# Nanobody substitutions against a Flavobacteriaceae DUF1330 domain-containing protein

Target sequence: MSQSYIEVTPEKFKEFIDFEIEGPFQMLNLLKFKEKVNETGTSGAEAYLEYMKAATPFFQDSKAKIIFNGKPMFNIIGPENHLEWDKVLIVEYASKQDFLGMITKEGYPGHLRTRALEDSRLILCTS

Starting nanobody, numbered sequentially along the chain: QGQLVESGGGLVQPGGSLRLSCADAGSIAKYPILAWYRQAPGKERELVARILSTGDTDYADFVKGRFTISRDNAKSTLYLQMNSLKPEDTAMYYCARFEVVGGLLERYWGQGTRVTVSA

Co-folded model of the target and the binder:
């Protein structure tokens, strides 16, 4: 019984709100794209690109920095014959309030992200 | 669920003060993010202040320490204390709440309360 994780739950969002962070942090995105997005007839990769395009003004306004954008090529350690993720994206935010400012802004295209993905992880990291 | 009701707006002279209230018939404690926005004639709505369920706050640059956002969960009320008001603060003021619905962060507006700052 594998479970996919695409959308935040109210409980996890509250947990993030309650989590104390003061400085810059990174959001690690592990992304698995749908093969096809029924709503648009495009691939999940194409749909995710449309999300990123629509989200660019919001990232710029929040001073978010893409510090890594990579394509997994194969697992050196991991499941045989199975590449779980299609993209690894790491975005740095200056503060929790900057991240929240981005996702609360009118027109933020969260729906476009959701419809592109078969599975994902969004992991808060600090260095 | 658009139960947010603003009050406390009015006419005030420059340098004056007003306290805006935003009441919710339910509990505001469940909302992770509450905010005040404003819209001057011919302009887009802009954030004034945001407060998290933790009490952590963030203010727009133009506030410059003049406004204070606060929440009283027991009274289910969000406040905006506005001091040292200027004519450019004239606007319709809206409270907003955010909640996760269907995996997306949704914003819900109140109806607004008018603030006019003039001599």

All structures here come from a model, and the effects on binding are predicted from them, not measured.

## Design 1: leucine 52 to serine, arginine 107 to tyrosine

This pair is predicted to be severely damaging relative to the starting nanobody, which remains the reference. In the reference, CDR2 Leu52 lies against target Ile17 and Leu100, while CDR3 Arg107 forms a salt bridge with target Glu106 and a hydrogen bond to the Thr104 backbone. The variant cannot be placed reliably on the target. Losing either a hydrophobic side chain or a positive charge could be responsible.

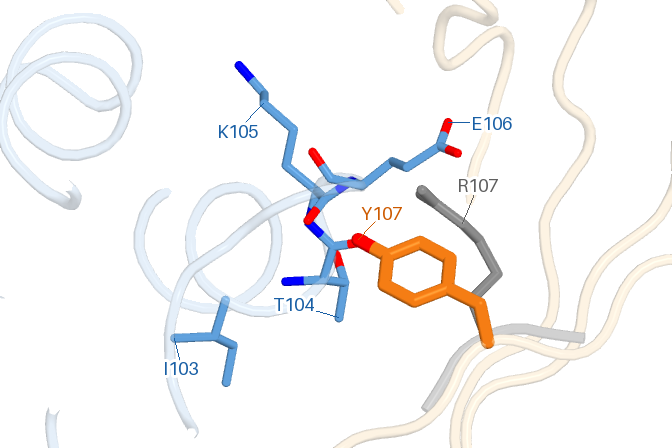
Arginine 107 to tyrosine near target Thr104 and Glu106, with the old side chain gray, the new one orange and target residues blue. Dashes in these pictures mark polar contacts in a single prediction; the description keeps to bonds found in a majority of the models.

## Design 2: phenylalanine 98 to tryptophan, valine 100 to leucine

Enlarging these CDR3 residues is predicted to be tolerated, and the reference is unchanged. Trp98 keeps the contact with target Thr104 and adds a hydrogen bond to its backbone. Leu100 covers target Val8, Pro10 and Phe13, just as valine does. Binder Leu105 loses touch with Thr104, so small gains and losses may cancel.

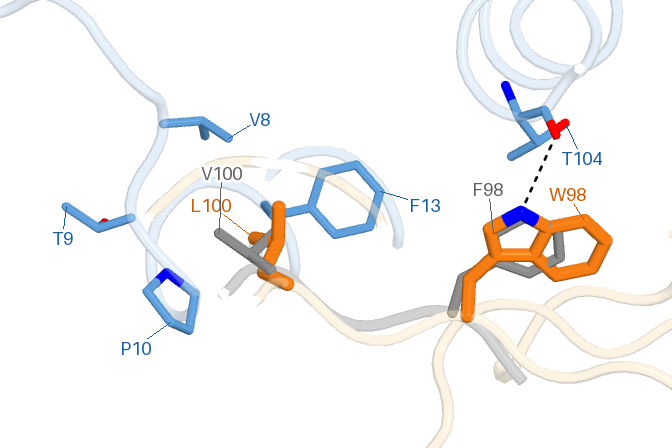
Phenylalanine 98 to tryptophan and valine 100 to leucine, with target Val8, Pro10, Phe13 and Thr104.

## Design 3: valine 100 to tyrosine, arginine 107 to lysine

Together these substitutions are expected to reduce affinity, and neither is kept. Tyr100 still meets target Val8 and Phe13 but misses Pro10. Lys107 preserves the salt bridge to target Glu106 but loses arginine's packing there and its hydrogen bond to the Thr104 backbone. Charge alone may not replace arginine, though the bulky tyrosine could equally be the cause.

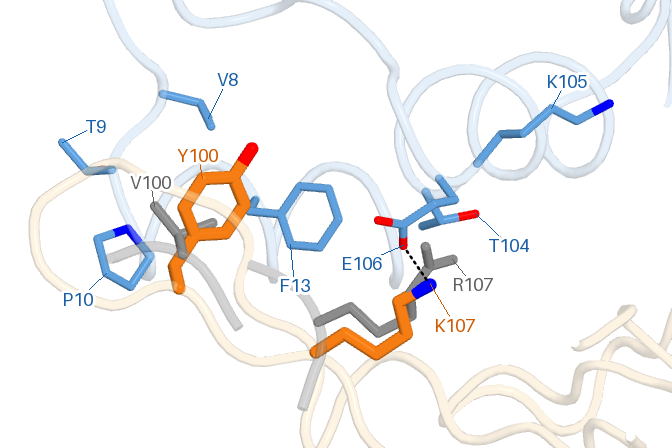
Valine 100 to tyrosine and arginine 107 to lysine, with target Val8, Pro10, Phe13, Thr104 and Glu106.

## Design 4: arginine 50 to valine

With valine at this CDR2 position, the nanobody is far less likely to bind, by the model, so Arg50 stays. Arginine hydrogen-bonds to both the side chain and the backbone of target Gln97. Valine's short, nonpolar side chain can do neither, which may explain why no dependable binding arrangement emerges.

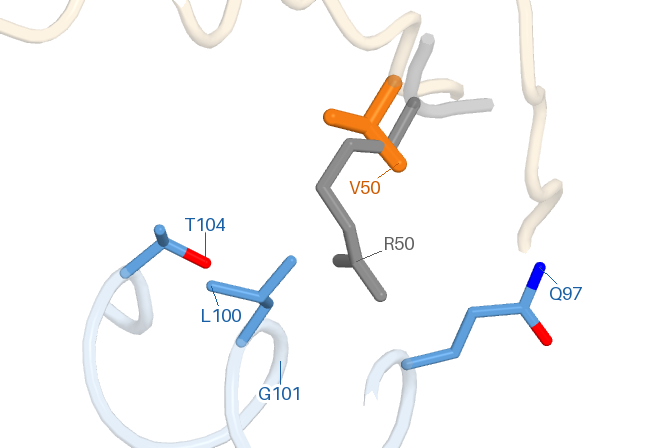
Arginine 50 to valine, with target Gln97, Leu100, Gly101 and Thr104.

## Design 5: leucine 105 to serine

Serine here in CDR3 is predicted to be highly damaging and is dropped. Leu105 rests against target Phe13, Ile103 and Thr104, spanning two helical segments. Ser105 trades all of this for a hydrogen bond to the Ile103 backbone, and binder Leu104 shifts from target Gly110 and His111 to Ile103. The polar bond apparently cannot repay the lost hydrophobic packing.

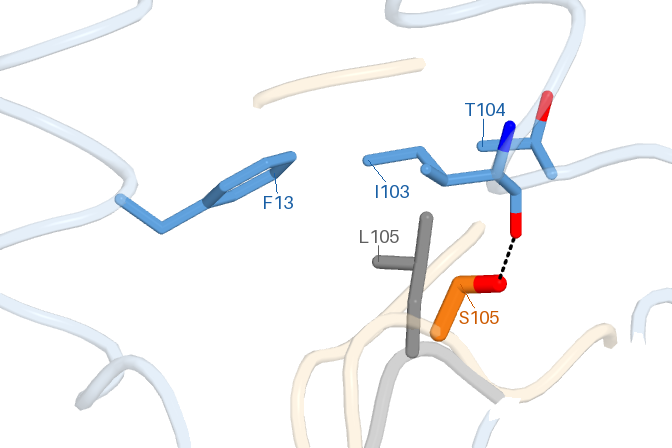
Leucine 105 to serine beside target Phe13, Ile103 and Thr104.

## Design 6: leucine 104 to asparagine

This substitution is expected to leave affinity about the same, and the reference keeps leucine. Leu104 in CDR3 touches target Gly110 and His111, whereas Asn104 has no lasting partner on the target. Those contacts therefore seem to contribute little, unlike those of neighbouring Leu105.

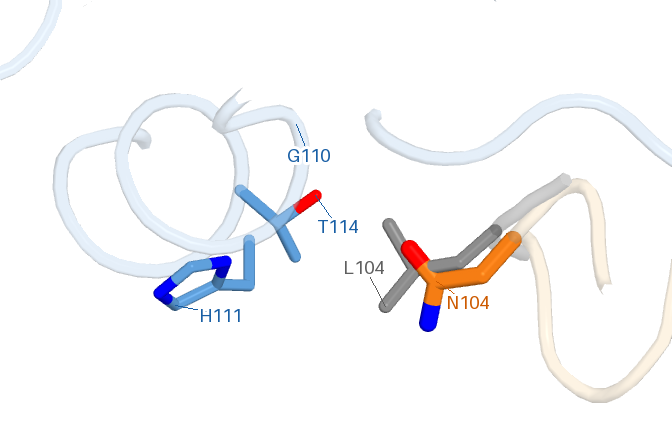
Leucine 104 to asparagine near target Gly110, His111 and Thr114.

## Design 7: proline 32 to aspartate, aspartate 58 to valine

The combination is predicted to be advantageous and becomes the reference. In CDR1, Pro32 touches only target Phe13, while Asp32 also reaches Lys14 and Ile17, placing a negative charge near the lysine. In CDR2, Val58 lies against target Gln97 as aspartate does, and binder Leu52 gains contact with that glutamine. Broader contact may explain the gain, but neither substitution is tested alone.

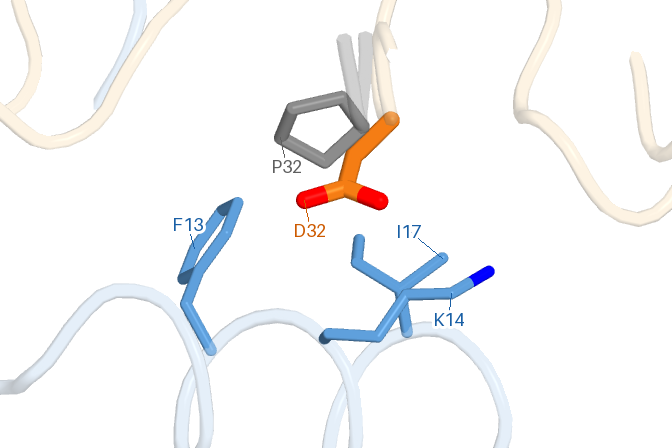
Proline 32 to aspartate, with target Phe13, Lys14 and Ile17.

## Design 8: leucine 105 to tyrosine, arginine 107 to glycine

By the model, this variant is less likely to bind than the new reference, and it is set aside. Tyr105 keeps target Phe13 and Ile103 and exchanges Thr104 for Val8. Gly107, with no side chain, gives up arginine's hold on target Glu106 and the Thr104 backbone, and binder Asp32 loses contact with target Lys14. Nanobody framework residue Arg45 picks up a salt bridge to Glu106, apparently without making up the difference.

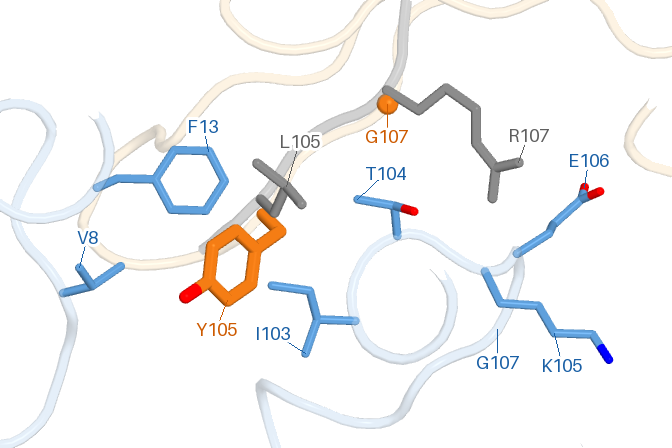
Leucine 105 to tyrosine and arginine 107 to glycine, with target Val8, Phe13, Ile103, Thr104 and Glu106.

## Design 9: aspartate 32 to glutamate

Lengthening this acidic side chain is predicted to be neutral, so Asp32 remains. Glu32 meets the same target residues, Phe13, Lys14 and Ile17, but brings its charge close to target Asp18. The extra reach finds no new packing partner, and any repulsion seems minor.

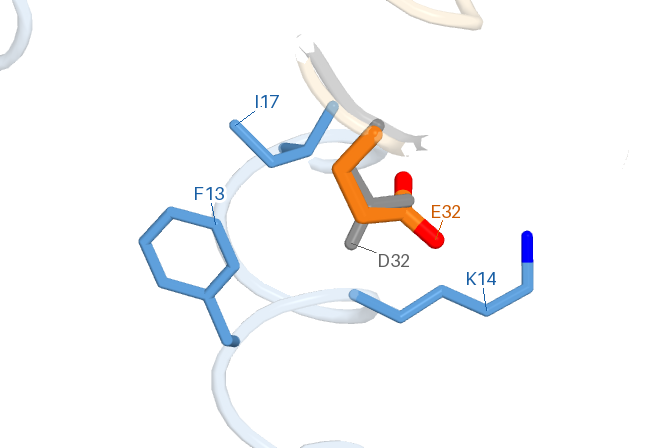
Aspartate 32 to glutamate beside target Phe13, Lys14 and Ile17.

## Design 10: leucine 52 to asparagine, phenylalanine 98 to histidine

These more polar residues are expected to reduce affinity sharply and are not adopted. Leu52 sits against target Gln97 and Leu100, whereas Asn52 touches only Ile17. His98 retains phenylalanine's contact with target Thr104. Elsewhere, binder Ile33 gains contact with Thr104, and binder Arg107 bonds to the backbone of target Lys105. Loss of leucine's packing on Leu100 is a plausible cause, although histidine may contribute.

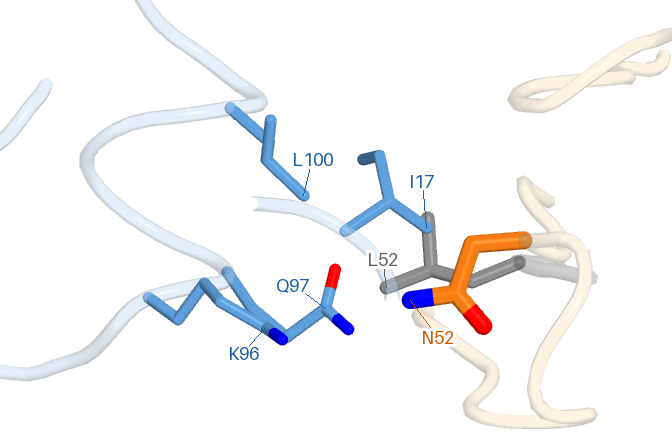
Leucine 52 to asparagine, with target Ile17, Gln97 and Leu100.

## Design 11: serine 53 to arginine, threonine 57 to alanine

This CDR2 pair is expected to enhance affinity, and both substitutions enter the reference. Ser53 only grazes target Ile17 and Asp18. Arg53 forms a salt bridge with Asp18, lies along Lys14 and Ile17, and hydrogen-bonds to the Lys14 backbone, despite the lysine's like charge. Binder Asp32 and Ile33 lose their packing with Lys14 and Ile17, respectively. Position 57 hardly reaches target Gln97 with either residue, so the contacts point to arginine, but its effect is not isolated.

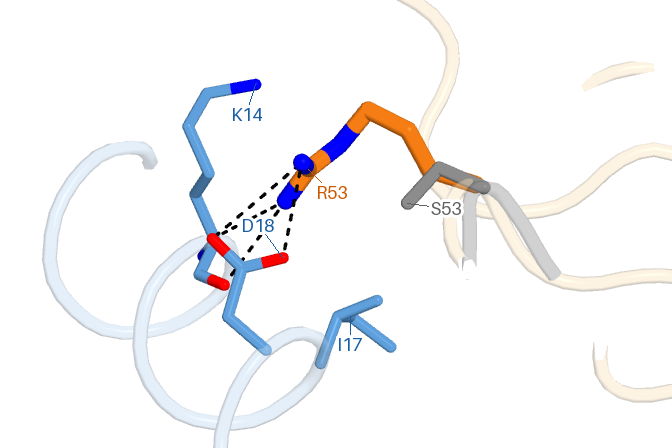
Serine 53 to arginine beside target Lys14, Ile17 and Asp18.

## Design 12: glycine 102 to arginine

Arginine at this CDR3 position makes the nanobody more likely to bind, by the model, and is carried forward. Both Gly102 and Arg102 merely brush target Glu7, and binder Leu105 loses its contact with target Thr104. The contacts do not explain the gain, though longer-range attraction to Glu7 is possible.

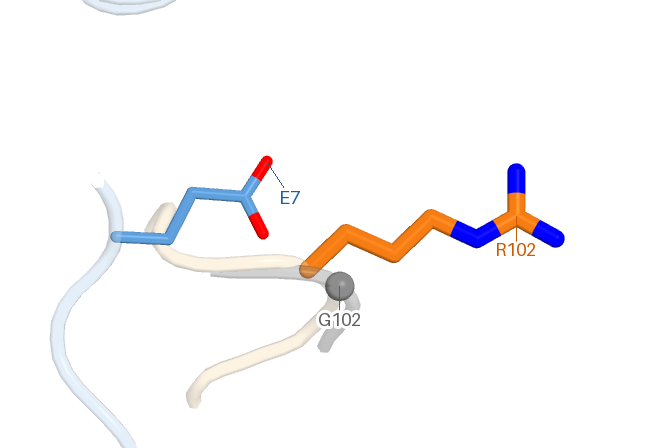
Glycine 102 to arginine near target Glu7.

## Design 13: glycine 103 to tyrosine

Tyrosine at the next CDR3 position is predicted to be very damaging, and the reference keeps glycine. Gly103 skims target Glu7 and Val8, while Tyr103 settles against Glu7. That added contact does not account for the loss. The loop may need glycine's small size or backbone freedom.

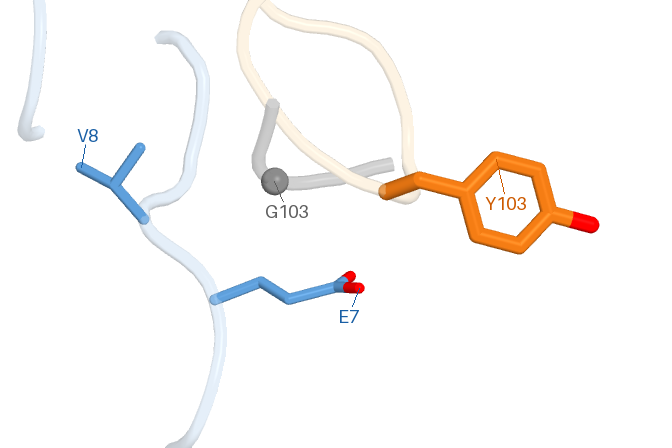
Glycine 103 to tyrosine, with target Glu7 and Val8.

## Design 14: arginine 50 to threonine, glycine 103 to isoleucine

The model makes this variant much less likely to bind, and the reference stands. No trustworthy placement is found, so the new contacts are unknown. Threonine is probably too short to reproduce Arg50's hydrogen bonds to target Gln97, and isoleucine adds bulk near target Glu7 and Val8. Given designs 4 and 13, either substitution might suffice.

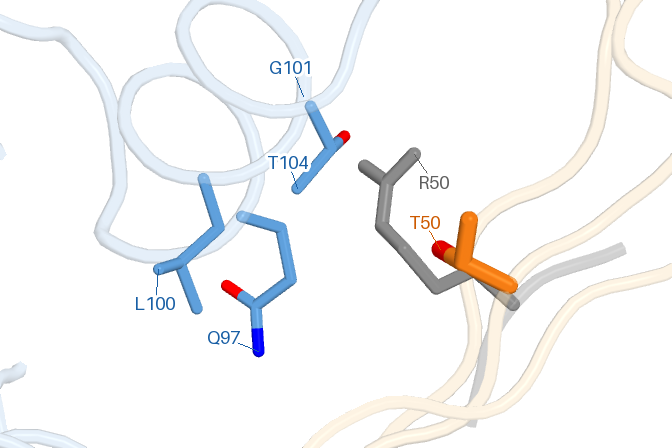
Arginine 50 to threonine, with target Gln97, Leu100, Gly101 and Thr104.

## Design 15: arginine 50 to serine

Serine alone is expected to reduce affinity greatly and is not kept. Ser50 makes no consistent contact with the target, so arginine's hydrogen bonds to target Gln97 disappear. Binder Asp56 loses its own bonds to Gln97 as well, suggesting that Arg50 supports a wider polar network that a small hydroxyl side chain cannot sustain.

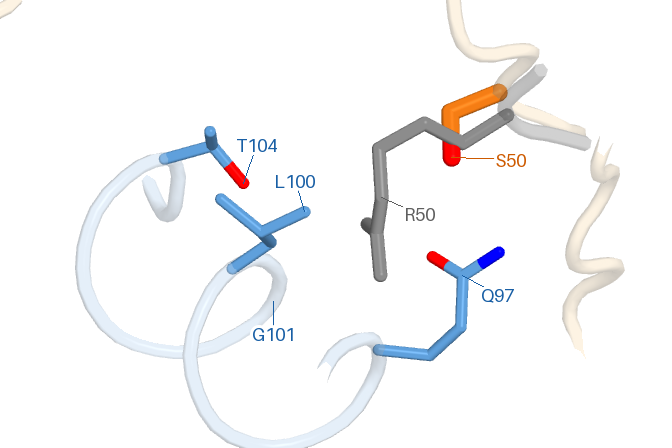
Arginine 50 to serine near target Gln97, Leu100, Gly101 and Thr104.

## Design 16: arginine 53 to aspartate, phenylalanine 98 to tyrosine

These substitutions are predicted to be damaging, leaving the reference as it is. Asp53 gains a salt bridge to target Lys14 but loses arginine's packing and backbone bond there, and now faces target Asp18 with a like charge. Tyr98 touches target Thr104 as phenylalanine does, while binder Ile33 replaces Thr54 against target Ile17. The charge reversal seems the likelier cause, though tyrosine cannot be excluded.

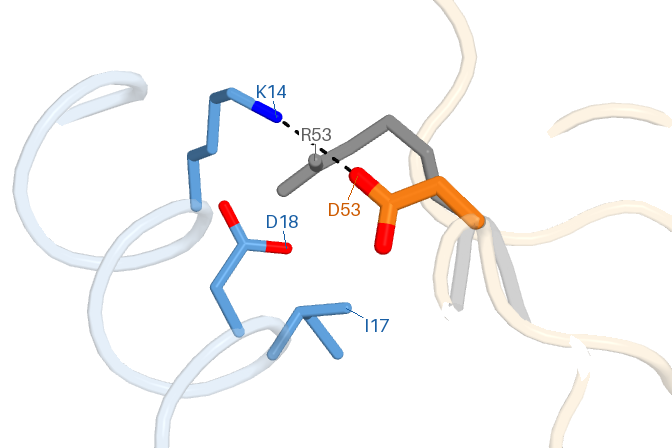
Arginine 53 to aspartate beside target Lys14, Ile17 and Asp18.

## The resulting nanobody and what the target favors

Design 12 ranks highest and is far more likely to bind than the starting nanobody, by the model. It carries proline 32 to aspartate, serine 53 to arginine, threonine 57 to alanine, aspartate 58 to valine and glycine 102 to arginine, and its interface is modelled with confidence.

Final sequence: QGQLVESGGGLVQPGGSLRLSCADAGSIAKYDILAWYRQAPGKERELVARILRTGDAVYADFVKGRFTISRDNAKSTLYLQMNSLKPEDTAMYYCARFEVVRGLLERYWGQGTRVTVSA

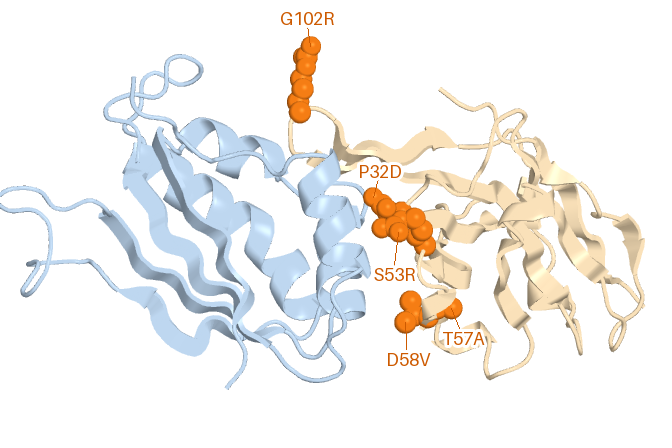
The whole final complex, with the target pale blue, the nanobody pale orange and side chains that differ from the start as orange spheres.

The predictions favor hydrophobic side chains against the target's helices: binder Leu105 on Phe13 and Ile103, and probably binder Leu52 on Gln97 and Leu100. Nanobody Ile33, Phe98 and Val100 extend this packing. There is room for tryptophan at 98 together with leucine at 100, and position 104 accepts asparagine.

Around that packing, they favor long, positively charged hydrogen-bond donors. The clearest case is binder Arg50, which joins Asp56 in bonding to target Gln97. On the evidence of paired substitutions, binder Arg53 suits target Asp18 and the Lys14 backbone, and binder Arg107 suits target Glu106 and the Thr104 backbone. Either acidic residue fits binder position 32, where aspartate forms a salt bridge to target Lys14 in the final model. Arginine is also preferred at 102, without a clear contact to explain it.

The predictions argue most strongly against shortening binder Arg50, placing a small polar residue at 105, or adding bulk at Gly103. Designs that make position 52 polar, reverse the charge at 53 or replace Arg107 also fare worse, though each carries a second substitution.